The target, a bacterial M15 family peptidase, had this sequence: MPTRSLSDAVKELADAYSMASLAYMMTYPNAPQPFVTCVYRTTEEQLELYAQGRTKPGKILTQLKSGSKHNTKPSRAIDIAFRLAGGGLTWDKKHFINFAEIIKSMNPAVKWGGDWKKFKDYPHFEI

The starting design was a minibinder of 78 residues: MSFIEELFRAFREALKEGFDKKEGEFRKIMKKYRVSPRALKQFRRLFEIAKKGERGELEPEEERVYRAYRRMERSVRR

The site was largely helical. One stretch of the target offered the nonpolar side chains M19, L22, M25 and M26, and another offered S105 and M106, with P108 in the loop beyond. At the start, the binder's first helix lay against M19, its third and fourth met around M26, and the loop preceding its third helix reached S105.

All structures here were computed, and every effect on binding came from a calculated interface score, not from an experiment. Each mutant was compared with the template, the best design up to that point.

## Positions 33 and 34

With Y to L at position 33 and R to E at position 34, the modelled interface deteriorated sharply. In the template, Y33 had made no consistent contact from the second helix, while the loop residue R34 had rested on the target's P108. The mutant could not be placed reliably, so neither the charge reversal nor the lost ring could be singled out.

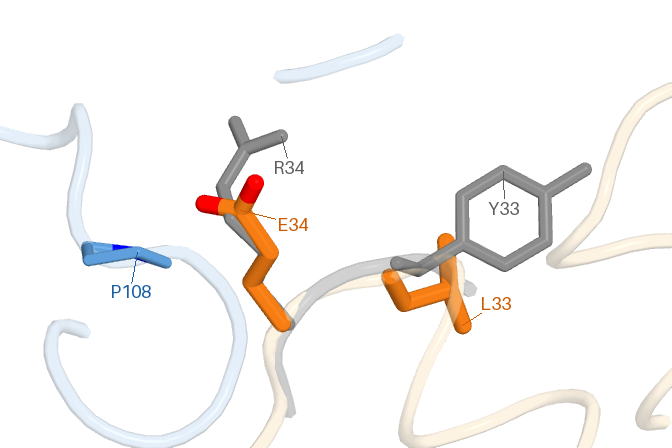
R to E at position 34 and Y to L at position 33, overlaid on the earlier pose near P108, with old side chains gray, new ones orange and target residues blue. Dashes in these pictures mark polar contacts in a single prediction; the text counts only contacts that most of the models share.

## Position 69

Changing Y to E at position 69, in the fourth helix, was predicted to weaken binding. The tyrosine had only grazed the target's L22, and the mutant's placement was uncertain. A carboxylate may have been a poor neighbour for that greasy surface.

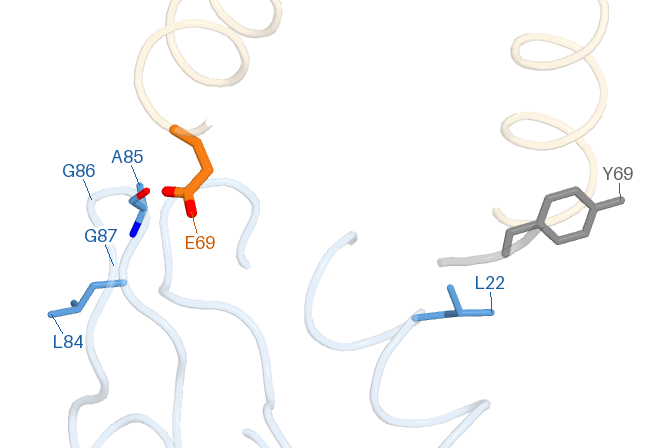
Y to E at position 69, overlaid on the earlier pose near the target's L22 and L84 to G87.

## Positions 13 and 61

The mutant with E to K at position 13 and E to N at position 61 came out far ahead in the prediction and became the template. Position 13, in the first helix, had no lasting target contact either way. In the fourth helix, N61 settled against the target's P29, which the glutamate had not engaged. A short, neutral amide plausibly suited the proline better, but the mutations were never separated, and together they also made the binder more positive.

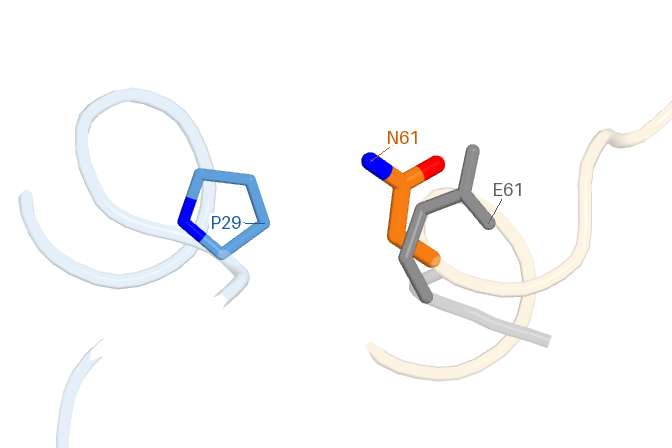
E to N at position 61, beside the target's P29.

## Position 7

An L to I mutation at position 7 was inferior by the score. Leucine had reached from the first helix to the target's M19, and isoleucine lost that contact. Branching closer to the backbone probably put its bulk in the wrong place.

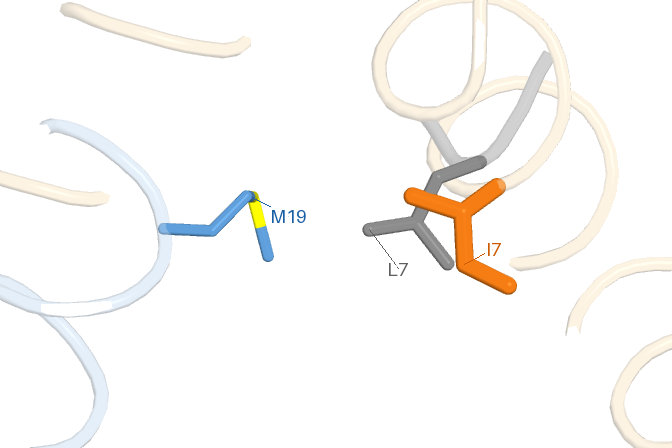
L to I at position 7, with the target's M19.

## Position 42

Replacing Q with Y at position 42, in the third helix, was predicted to strengthen binding, and the mutation was kept. Glutamine had touched the target's A23 and hydrogen-bonded to T27. Tyrosine gave up that bond but spanned A23, I102 and M106. Bridging the site's two helical stretches with a broad ring was apparently worth more than the polar contact.

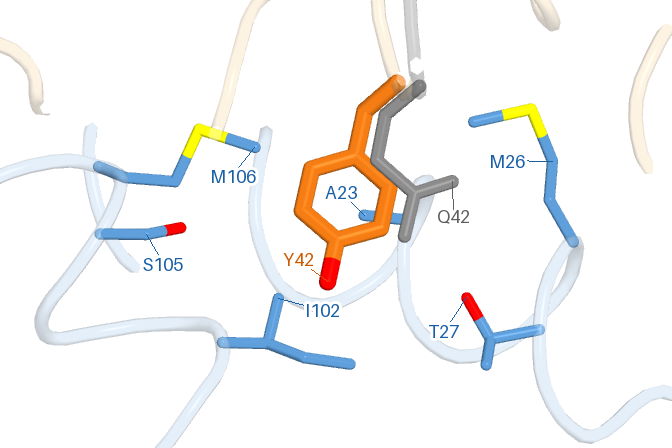
Q to Y at position 42, among the target's A23, T27, I102 and M106.

## Position 36

The modelled interface improved with S to L at position 36, and this mutant became the template. The loop residue kept its backbone-to-backbone hydrogen bond and packing with the target's S105, while the longer side chain also reached P108. The binder's R38 gained contact with S105 too. Leucine seemed to add nonpolar cover without disturbing the backbone anchor.

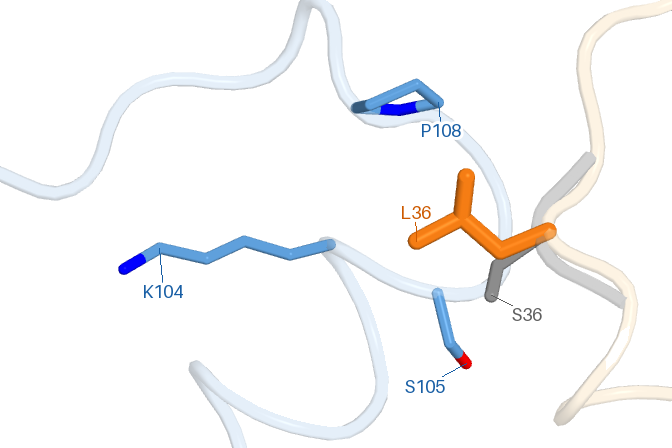
S to L at position 36, near the target's S105 and P108.

## Position 42 again

Going from Y to A at position 42 was predicted to diminish binding greatly. Where the ring had covered the target's A23, I102 and M106, the methyl group only brushed A23 and M26. The binder's R38 also lost its salt bridge to E101, and its A39 lost contact with S105, suggesting that the tyrosine had steadied this whole side of the interface.

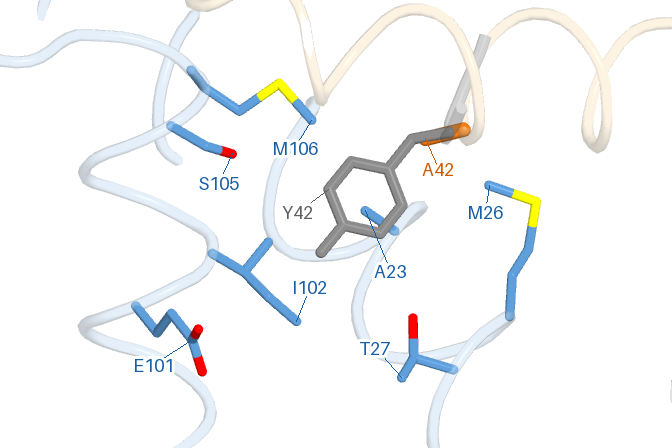
Y to A at position 42, with the target's A23, M26, E101, I102 and M106.

## Positions 64 and 68

Combining R to S at position 64 with A to S at position 68 left the prediction about level, and the template stood. On the fourth helix, R64 had lain against the target's M25 and Q33, and A68 against M25. S64 instead hydrogen-bonded to Q33, while S68 skimmed L22 and M25. The new bond may have offset the lost packing, or that packing mattered little.

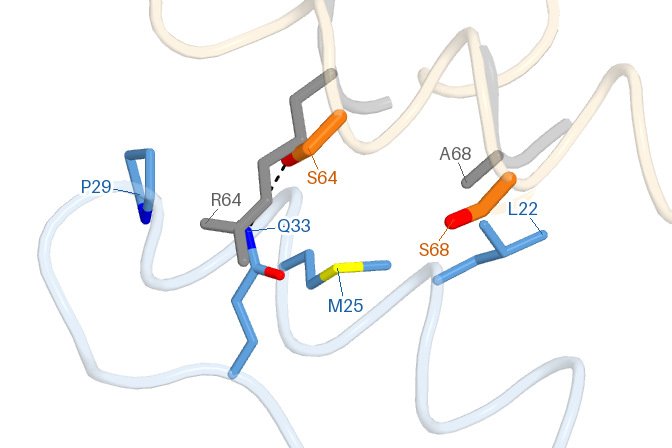
R to S at position 64 and A to S at position 68, near the target's L22, M25 and Q33.

## Position 69 again

A Y to W mutation at position 69 made no real difference to the score and was not adopted. Tryptophan met the target's L22 as lightly as tyrosine had, though the binder's Y42 picked up M26. Either aromatic ring seemed acceptable where glutamate had not been.

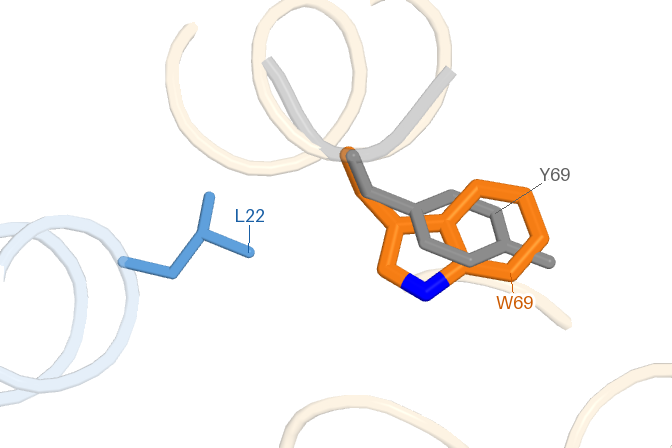
Y to W at position 69, beside the target's L22.

## Position 65

With V to W at position 65, the mutant came out behind in the prediction. This fourth-helix residue retained valine's contacts with the target's M25 and M26 and added both packing and a hydrogen bond to the backbone at L22. The binder's R64, however, lost M25. The indole may have crowded a spot that valine already filled, although the contacts alone did not explain the result.

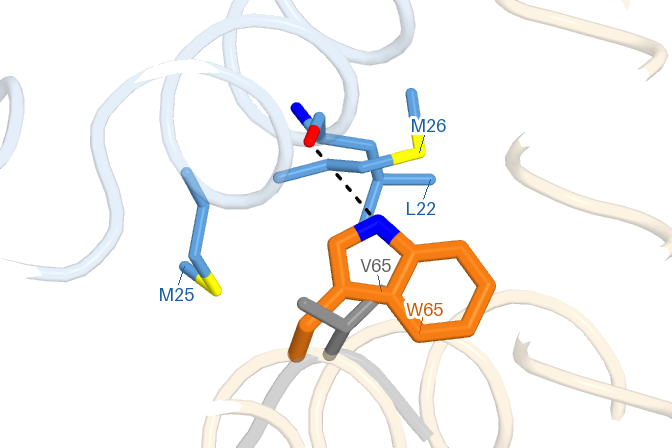
V to W at position 65, against the target's L22, M25 and M26.

## Positions 7 and 36

Pairing L to A at position 7 with L to I at position 36 was predicted to weaken binding. A7 no longer reached the target's M19, and the binder's F3 lost it too. I36 preserved leucine's interactions with S105 and P108, but the binder's R38 and A39 came off S105, while its Y69 gained L22. The loss at M19 echoed the earlier position 7 mutant, though either mutation could have contributed.

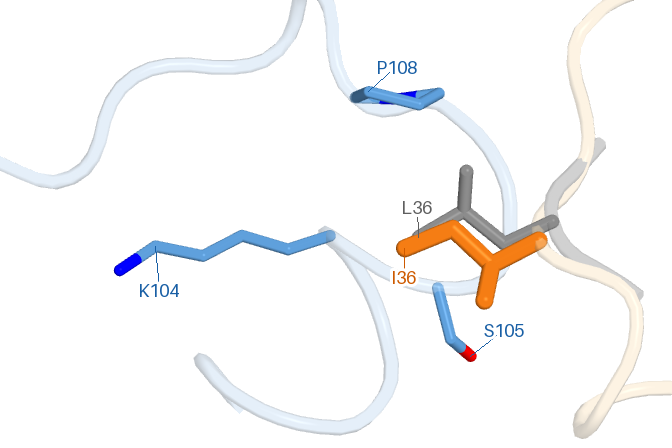
L to I at position 36, near the target's S105 and P108.

## Positions 34 and 39

The mutant carrying R to P at position 34 and A to N at position 39 was far inferior by the score. Position 34 stayed marginal near the target's P108. In the third helix, A39 had nestled against S105 and M106; asparagine kept M106 and hydrogen-bonded to the S105 backbone. The binder's R38, Y42 and F43 lost E101, I102 and M106 respectively, although its R64 gained hydrogen bonds to the target's backbone. A larger residue at 39 or a stiffer loop might have shifted the helix.

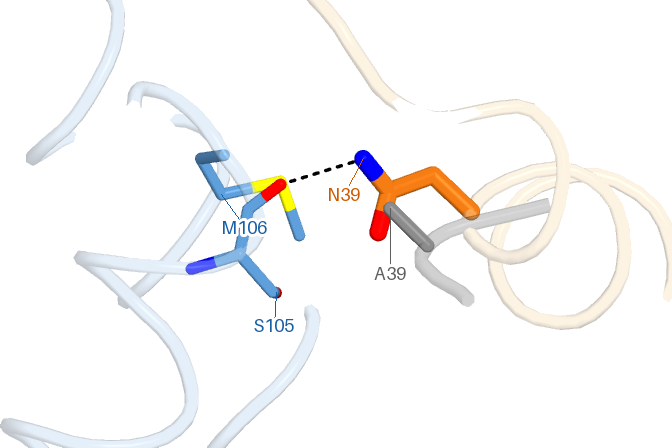
A to N at position 39, beside the target's S105 and M106.

## Positions 36 and 39

After L to T at position 36 and A to L at position 39, the modelled interface deteriorated markedly. T36 hydrogen-bonded to the backbone of the target's S105 but no longer packed there or on P108, and L39 retained only M106. The binder's R38 lost S105, and its F3 and L7 lost M19, while its R64 gained a bond to the P29 backbone. This again hinted at limited room around 39, without isolating it.

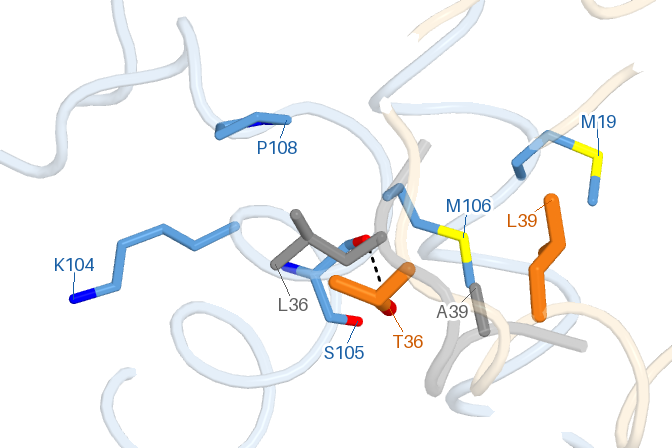
L to T at position 36 and A to L at position 39, with the target's M19, S105, M106 and P108.

## Position 68

Predicted binding was essentially unchanged by A to K at position 68, so alanine stayed. Lysine kept the contact with the target's M25, extended to L22 and S21, and hydrogen-bonded to S21, while the binder's R64 lost Q33. As with serine, the position appeared tolerant, and extra contacts brought no net gain.

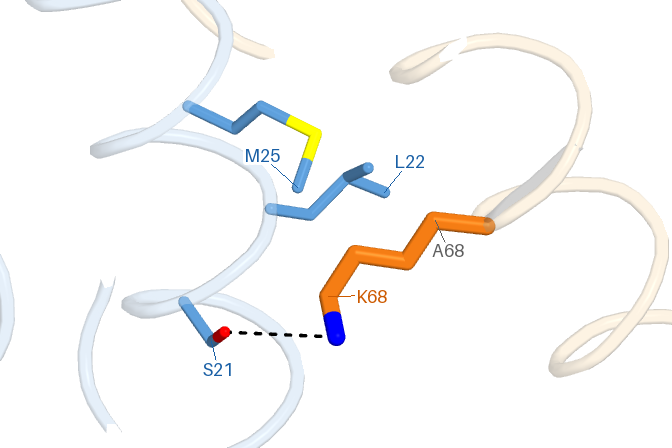
A to K at position 68, near the target's S21, L22 and M25.

## Position 43

Swapping F for R at position 43 was predicted to diminish binding. From the third helix, phenylalanine had contacted both M19 and M106 of the target. Arginine made only glancing contact with M19 and L22, and a new bond from the binder's R64 to the P29 backbone did not compensate. The methionines presumably favored a nonpolar ring over a flexible, charged chain.

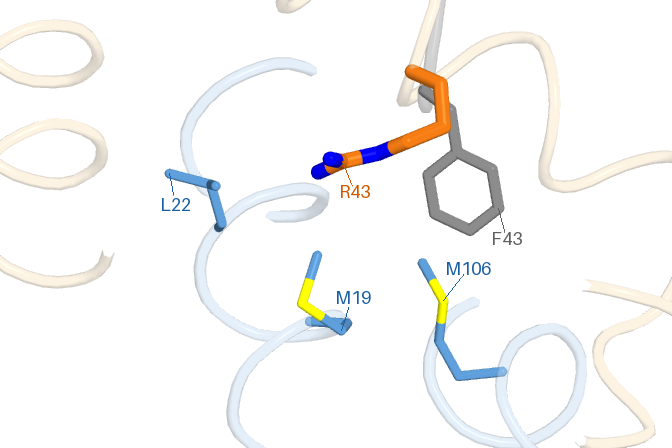
F to R at position 43, among the target's M19, L22 and M106.

## Position 38

The R to Q mutation at position 38 scored about even with the template, which was retained. Glutamine gave up the salt bridge to the target's E101 and most of the contact with S105, and the binder's A39 also lost S105. The ion pair probably contributed little, as is common where water competes for the charges.

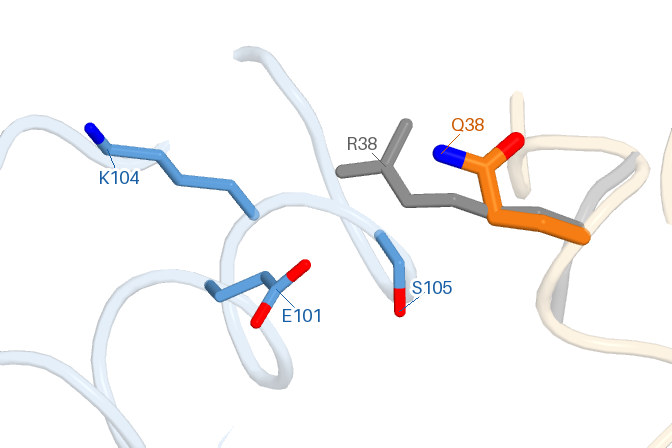
R to Q at position 38, near the target's E101 and S105.

## Positions 3 and 61

With F to Y at position 3 and N to H at position 61, the design fell behind in the prediction. Y3, in the first helix, kept the target's M19 and added D15, while H61 still met P29. Elsewhere, the binder's L7 lost M19, its F43 lost M106 and its R64 lost M25. Looser methionine packing may have been the cost, but it could not be assigned to either mutation.

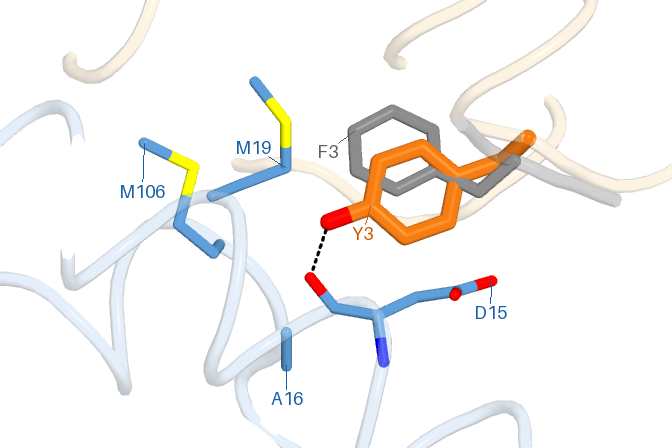
F to Y at position 3, with the target's D15, M19 and M106.

## The design and the site

The best design overall carried E to K at position 13, S to L at position 36, Q to Y at position 42 and E to N at position 61. It was far superior to the start by the score, with a confidently predicted interface.

Its sequence was: MSFIEELFRAFRKALKEGFDKKEGEFRKIMKKYRVLPRALKYFRRLFEIAKKGERGELEPNEERVYRAYRRMERSVRR

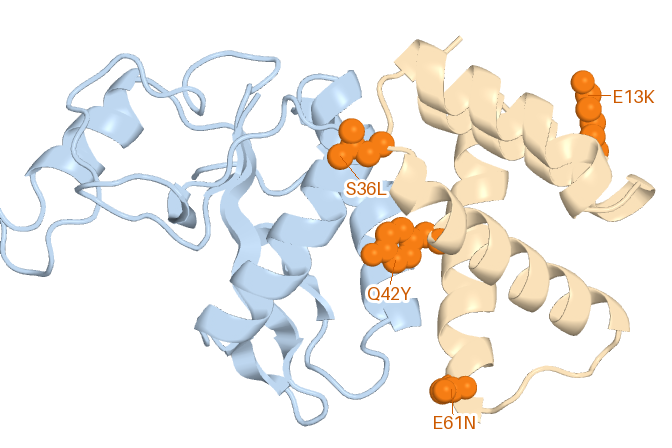
The whole final complex, with the target pale blue, the binder pale orange and the side chains that differ from the start as orange spheres.

The predictions favored well-fitted nonpolar cover of the target's methionines and their neighbours. On the binder, that meant tyrosine at 42 across A23, I102 and M106, phenylalanine at 43 against M19 and M106, and leucine at 7 on M19. They also favored leucine at 36, reaching P108 while its backbone bonded to S105, compact valine at 65 on M25 and M26, and an aromatic at 69. The binder's L46 and I49 covered M26 but were never varied. Asparagine at 61, lysine at 13 and a small residue at 39 were supported only by paired mutations.

Binder positions 38, 64 and 68 looked permissive, and added hydrogen bonds were no guarantee of a predicted gain. The calculations argued against shrinking 42, replacing the rings at 43 or 69 with charged side chains, putting isoleucine at 7 or tryptophan at 65 and, more tentatively, enlarging 39.